Student: A tyrosine sits on a strand of this target, a bacterial 3'-5' exoribonuclease, next to two glutamates and a phenylalanine. How does a nanobody engage such a site?
Target: MTFKPFTDNIIFYDTEFSSLDPYKGEIISIGAVKMNGEEFYCELEFDGEYSDWVKENLLYTLTAPKVSRAEAQELLLEFVGPNKPYMLAYVNQFDTIYTHKLFGGREVDRSPFYWLPLDFASVLVGLGYNPEVFKADDYTKLAKELGVPIKTGHTHNALDDAKFLREIYLALITKR
Starting nanobody: EVQLVESGGGLVQAGGSLRLSCVASGIIYPLLLQAWYRQPPGNERDWVATIIDSKERYADSVKGRFTVSRDNAKNTLYLQMNSLEPEDTATYYCWDNRKNIWGQGTLVTVSS

Computed backbone of the complex, before any changes:
């Protein structure tokens, strides 16, 4: 299977957020990896309510230093730079909406990312894969086909997930 | 291979000073955010200081006594600790946001 992307101006991106409610949910961690492999991670201060799922499954994994929401904006702007890369994320709608909210939510150009997001689940559909391949049983098969290492015992971490996304993507674009 | 290595810990009398270093290797792209944490014996890891490109932040317990700084040419983070108190006894860890990594720690013991 062959995948020929139209651009290399991509950042692989994953966030964890306080809930799936688009009105209340806010980013609580950011993981990002550039096409060249440069990595970024931060955890954000948040004073609002967490969903029950987040309390049970995410909070204990957030052990890095926290920054303010204003500091996270400054850090992400500096990391991403001025070239308006595409954000590539799995089920991108949440990552895009909550990142947009982080930057004030009023104008698309306040975010450091280009306004058109790339959704990796949709890329997999276009290639004939079931996008549920990131479930434990199914993604093992795709990773094996592509020669991507599967690490056991890792927890929910936005940077680790963004790095894995990049590894899968790179394998797809180099496969003939 | 990416590593953070702390050094400079040791035994010091109350009122003394130590300078901790954290050398990052294998990372050559720009750095915006690093931090120092400490873990007193039998306790959780506590925030000590953060350095962001243009600013420094300190925990109230160390403000005025500790100074965080870095030398970007050497890829090294520093923590200058003055007027040390027995309560500063802990293993000190550095953290680097570029790869979300912690060092292995350096032990500081402050005797009365």
């Amino acid at each position: 299977m062959t995948f020929k992307p139209f651009t290399d101006n991509i950042i692989f991106y994953d966030t964890e957020f306080s809930s799936l409610d688009p009105y209340k949910g806010e980013i609580i961690s950011i993981g990002a990896v550039k096409m060249n492999g440069e990595e970024f991670y931060c955890e954000l201060e948040f004073d609002g309510e967490y969903s029950d799922w987040v309390k049970e499954n995410l909070l204990y994994t957030l052990t890095a230093p926290k920054v303010s929401r204003a500091e996270a904006q400054e850090l992400l702007l500096e990391f991403v730079g001025p070239n308006k890369p595409y954000m590539l994320a799995y089920v991108n709608q949440f990552d895009t909406i909550y990142t947009h909210k982080l930057f004030g939510g009023r104008e698309v150009d306040r975010s450091p990312f280009y306004w058109l997001p790339l959704d990796f689940a949709s890329v997999l559909v276009g290639l004939g894969y079931n996008p549920e391949v990131f479930k434990a049983d199914d993604y093992t098969k795709l990773a094996k086909e592509l020669g991507v290492p599967i690490k056991t015992g890792h927890t929910h971490n936005a940077l680790d997930d963004a790095k894995f996304l990049r590894e899968i993507y790179l394998a797809l674009i180099t496969k003939r | 291979e990416v590593q953070l290595v702390e050094s400079g810990g040791g035994l010091v009398q109350a009122g003394g000073s130590l300078r901790l270093s954290c050398v990052a290797s294998g990372i050559i792209y720009p750095l915006l955010l690093q931090a120092w944490y400490r873990q007193p014996p039998g306790n959780e890891r506590d925030w000590v200081a953060t350095i962001i490109d243009s600013k420094e932040r300190y925990a109230d317990s160390v403000k005025g006594r500790f100074t965080v700084s870095r030398d970007n040419a050497k890829n090294t983070l520093y923590l200058q600790m003055n007027s040390l108190e027995p309560e500063d006894t802990a293993t000190y860890y550095c953290w680097d946001n570029r790869k979300n990594i912690w060092g292995q720690g350096t032990l500081v013991t402050v005797s009365s």

Tutor: All structures and binding effects here are computed, not measured. With each chain numbered sequentially, that tyrosine is the target's Y41, which meets the binder's CDR3. CDR1 reaches from the same strand to a glutamate-rich target helix, where CDR2 also rests.

Student: Do R98N and N100W, both in CDR3, strengthen predicted binding over the starting design?

Tutor: No, it weakens sharply. Binder R98 only grazes target E39 and F40, while N100 lies against target Y41. The variant has no reliable pose. Tryptophan may be too bulky there, but the edits cannot be separated.

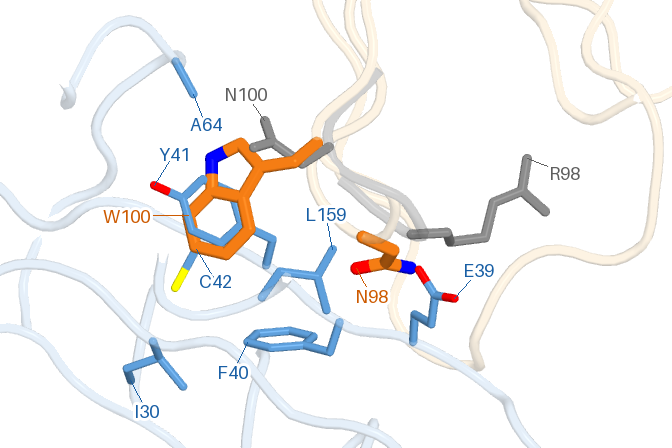
R98N and N100W overlaid on the earlier pose near target E39, F40 and Y41, with old side chains gray, new ones orange and target residues blue. These views use one predicted model apiece and draw its polar contacts as dashes; the text follows the consensus of the predictions, so the two can differ.

Student: Does Y29Q in CDR1, with W95F in CDR3, improve or worsen binding?

Tutor: The pair is predicted to worsen it greatly. Binder Y29 rests on target E38 and E39 and hydrogen-bonds to the E39 backbone, while W95 covers target A64 and P65. No convincing pose remains, perhaps because both edits give up aromatic surface.

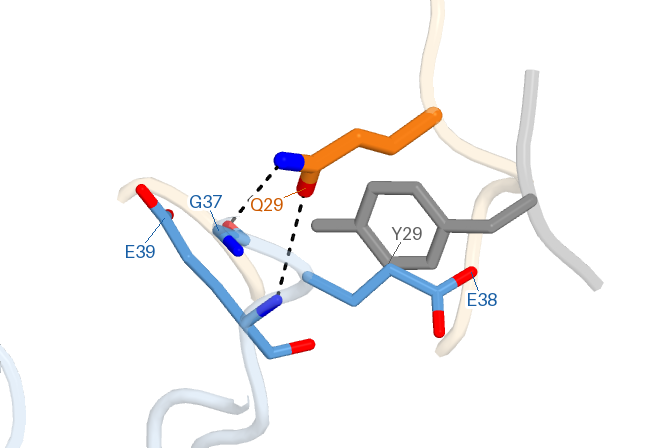
Y29Q beside target E38 and E39.

Student: Is it fair to say that R57S in CDR2 outperforms the best design so far?

Tutor: No, it underperforms in the prediction. Binder R57 forms a salt bridge with target E71, whereas the short, neutral serine keeps no lasting contact. Binder A35 also leaves target P65. Positive charge with some reach seems useful here.

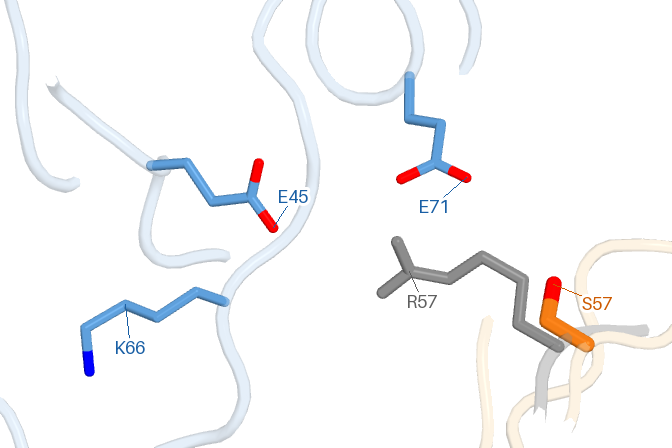
R57S near target E45, K66 and E71.

Student: How does L33Y in CDR1 alter recognition of the target?

Tutor: Predicted recognition gets much worse. Binder L33 nestles against target V67 and L75, and with tyrosine the complex cannot be placed confidently. This hydrophobic patch may not accommodate a larger ring with a polar tip.

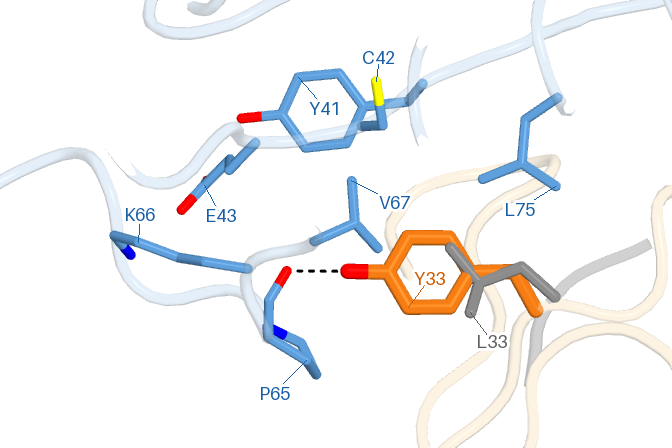
L33Y among target Y41, P65, V67 and L75.

Student: Should K55I in CDR2 and R98E in CDR3 be carried forward?

Tutor: No, they seem to undermine predicted binding badly. Binder K55 pairs with target E74, and R98 lies near target E39. The variant finds no dependable pose. Removing two positive charges and adding a negative one plausibly suits this acidic surface poorly.

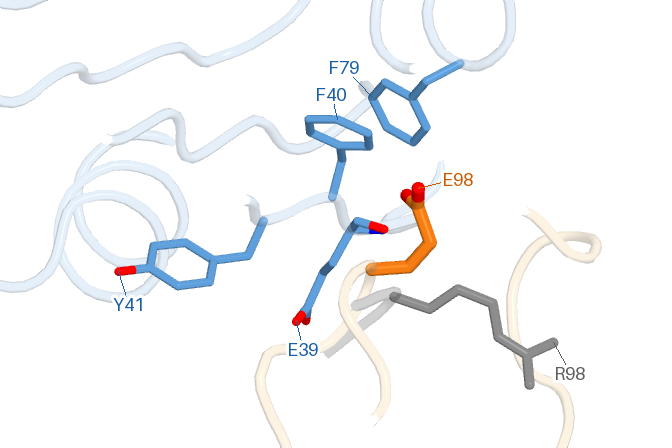
R98E overlaid on the earlier pose near target E39 and F40.

Student: Do L32H in CDR1 and W95T bring stronger binding?

Tutor: No, computed binding falls steeply. Binder L32 leans on target E78, and W95 on the target's A64 and P65. Both replacements are more polar, and threonine is far smaller than tryptophan. With the pose uncertain, neither edit can be singled out.

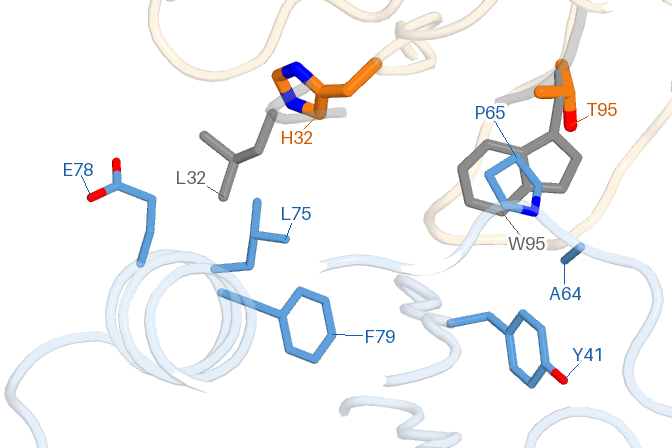
L32H and W95T overlaid on the earlier pose near target A64, P65 and E78.

Student: Can you tell me whether Y29I alone helps or hurts?

Tutor: It hurts predicted binding a great deal, leaving no trustworthy pose. Isoleucine has neither the flat ring that lies along target E38 and E39 nor a hydroxyl for hydrogen bonding. Hydrophobicity alone appears insufficient.

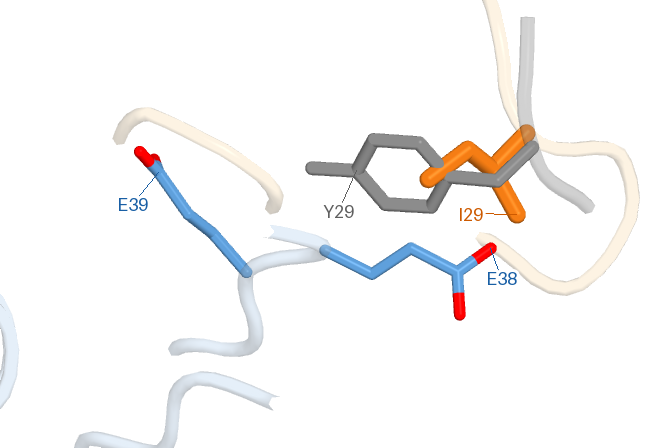
Y29I next to target E38 and E39.

Student: Does the variant with P30K in CDR1 and K99G in CDR3 outperform the best design so far?

Tutor: Yes, it is predicted to, and both edits are kept. Binder P30 has no steady contact, but K30 makes a backbone hydrogen bond with target E78. G99 gives up the lysine's salt bridge to target E39, only brushing E39 and L159. Binder Y29 trades its earlier contacts for a hydrogen bond to target E38 and packing on F79, while binder I27 meets E38. Removing proline may let CDR1 resettle, though either edit could be responsible.

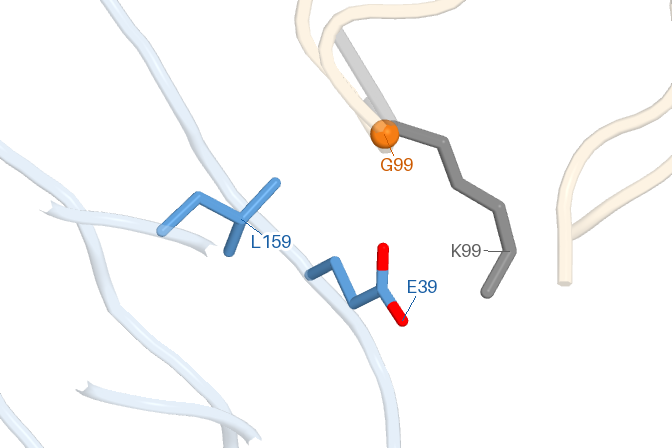
K99G near target E39 and L159.

Student: What does W95D do to recognition?

Tutor: It worsens drastically in the model, with no credible pose. Aspartate puts a small charged group where a broad ring covers target A64 and P65. Like the phenylalanine and threonine variants, this suggests that the patch favors tryptophan, and here the edit stands alone.

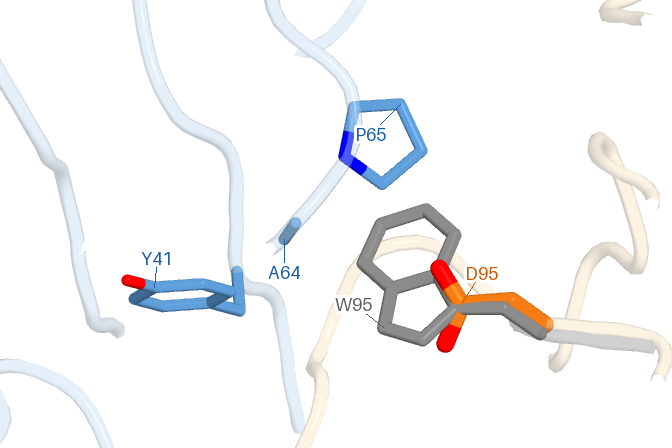
W95D overlaid on the earlier pose near target Y41, A64 and P65.

Student: Should R57K go into the design?

Tutor: Yes, it boosts predicted binding and joins the best design so far. Lysine keeps arginine's salt bridge to target E71 and also packs against that residue. Binder Y29 returns to its packing on target E38 and its bond to the E39 backbone, displacing the contacts that it and I27 had gained. Binder K30 now rests on target E78. Given the serine result, charge probably matters at 57, with lysine fitting more snugly.

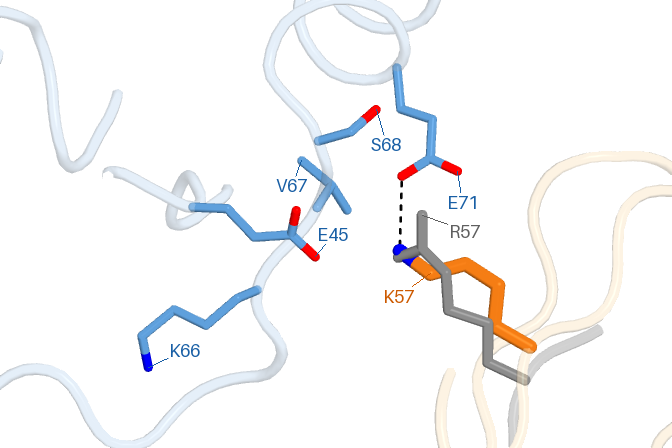
R57K near target K66, V67 and E71.

Student: Do Y29F and L32F together give stronger binding?

Tutor: No, modelled binding weakens. Without the hydroxyl, binder F29 keeps target E38 but loses E39 and the hydrogen bond. Binder L32, by now tucked against target F40, E78 and F79, becomes a phenylalanine that only skims L75. Binder L31 moves onto the target helix, but K30 loses a salt bridge it has with target E78. The loop appears to shift into a poorer fit.

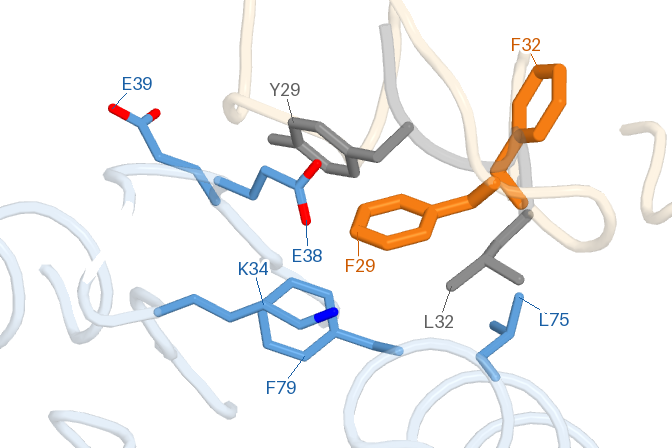
Y29F and L32F near target E38, E39, L75 and F79, with the old binder overlaid on the new pose.

Student: Does Y29G, with N97I in CDR3, improve or worsen things?

Tutor: It worsens predicted binding severely, and no clear pose emerges. Glycine removes the ring from target E38 and E39. Binder N97 hydrogen-bonds to the target's Y41 backbone through both its backbone and its side chain, and isoleucine cannot supply the latter bond. Either loss could be enough.

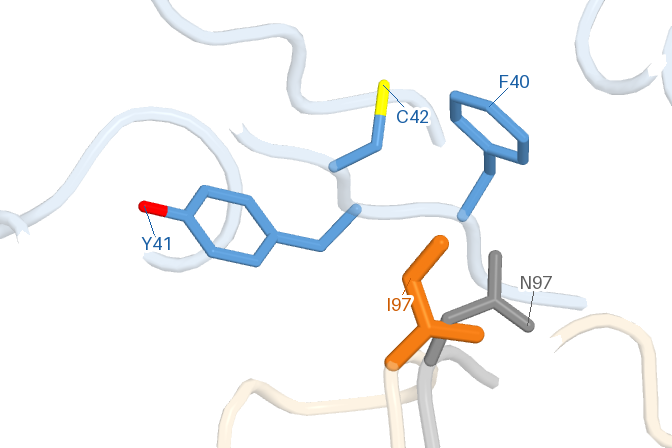
N97I beside target F40, Y41 and C42.

Student: Would you say L31M in CDR1 with D53G in CDR2 beats the best design so far?

Tutor: Yes, it comes out ahead in the prediction, so both edits stay. Neither position steadily touches the target before or after, and binder K30 even loses its packing on target E78, so the contacts don't explain the gain. Shedding a negative charge near an acidic target might help, as might a change in loop shape.

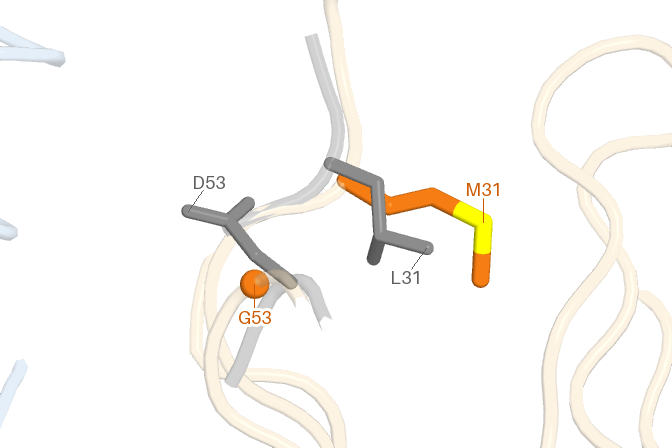
L31M and D53G, with no target residue close enough to draw.

Student: How does I52K in CDR2 change recognition?

Tutor: It is expected to deteriorate markedly. Binder I52 touches target E71 and L75. Lysine gains a salt bridge to E71 but abandons L75. Although binder M31 reaches L75 instead, binder Y29 slips off target E39, K30 loses its bridge to E78, and L32 leaves F40. The new charge pair apparently cannot replace the hydrophobic fit.

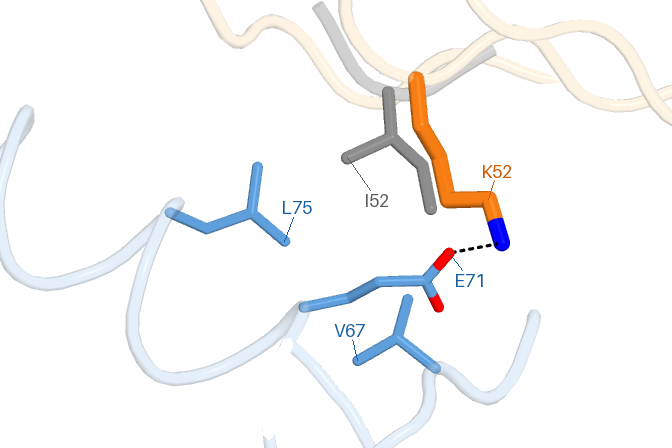
I52K near target V67, E71 and L75.

Student: Should L32F with N100T be adopted?

Tutor: No, the pair looks very damaging to predicted binding. Binder T100 keeps asparagine's contact with target Y41 and adds L159. But F32 again gives up target F40, E78 and F79 for a faint touch on L75, and the K30 bridge to E78 again breaks. Binder M31 meets E78, while binder Y29 stops packing on target E39 and binder E1 comes unfavorably near it. The repetition casts suspicion on F32, though it never appears alone.

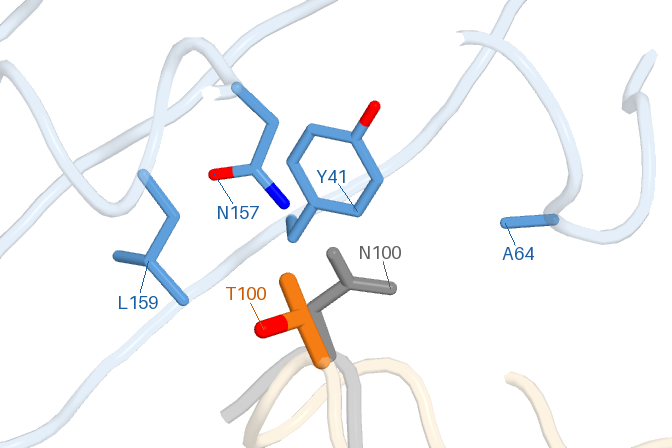
N100T near target Y41, N157 and L159.

Student: Do L33G and K55R strengthen binding?

Tutor: No, it is computed to be far weaker. Glycine loses leucine's hold on target V67 and hardly reaches L75. Binder K55, now paired with target E71, becomes an arginine paired with E74. Binder W102 gains target P65, while Y29 loses its packing on target E39. Since a salt bridge survives, the emptied hydrophobic patch is the likelier cause.

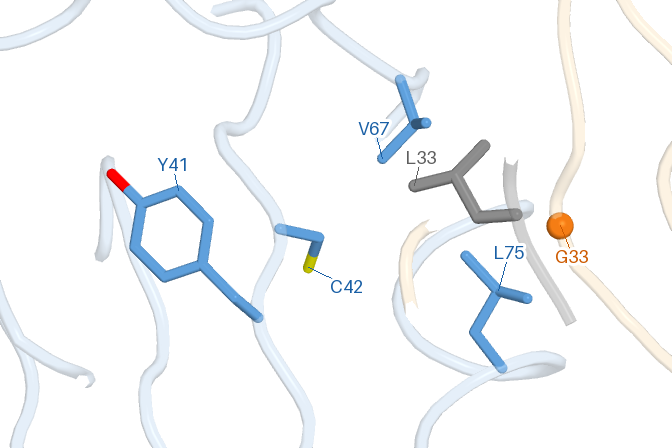
L33G near target V67 and L75.

Student: Which design is best overall?

Tutor: The one carrying P30K, L31M, D53G, R57K and K99G. It is predicted to bind far better than the start, with a confidently modelled interface.
Final nanobody: EVQLVESGGGLVQAGGSLRLSCVASGIIYKMLLQAWYRQPPGNERDWVATIIGSKEKYADSVKGRFTVSRDNAKNTLYLQMNSLEPEDTATYYCWDNRGNIWGQGTLVTVSS

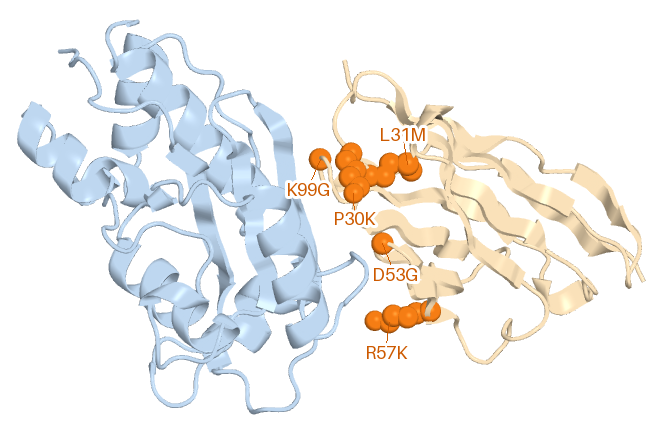
The final complex, with the target pale blue, the binder pale orange and side chains that differ from the start as orange spheres.

Student: So what does this target want from a binder?

Tutor: The predictions favor a closely fitted hydrophobic center. Binder L33 and I52 cover the target's V67 and L75, L32 sits against target F40, E78 and F79, and W95, supported by A35 and Y37, covers the target loop at P65. Along the target strand, they favor a ring with a hydroxyl at binder position 29 and retain N97 for bonding to the Y41 backbone, with N100 against Y41. At the rim they favor lysines, with binder K30 facing target E78 and K55 and K57 facing E71.

They argue against replacing binder Y29 or W95, making the leucines at 32 and 33 aromatic, stripping the side chain from 33, or dropping the charge at 57. Positive charge seems welcome around the edge, but not at position 52, where it costs hydrophobic packing.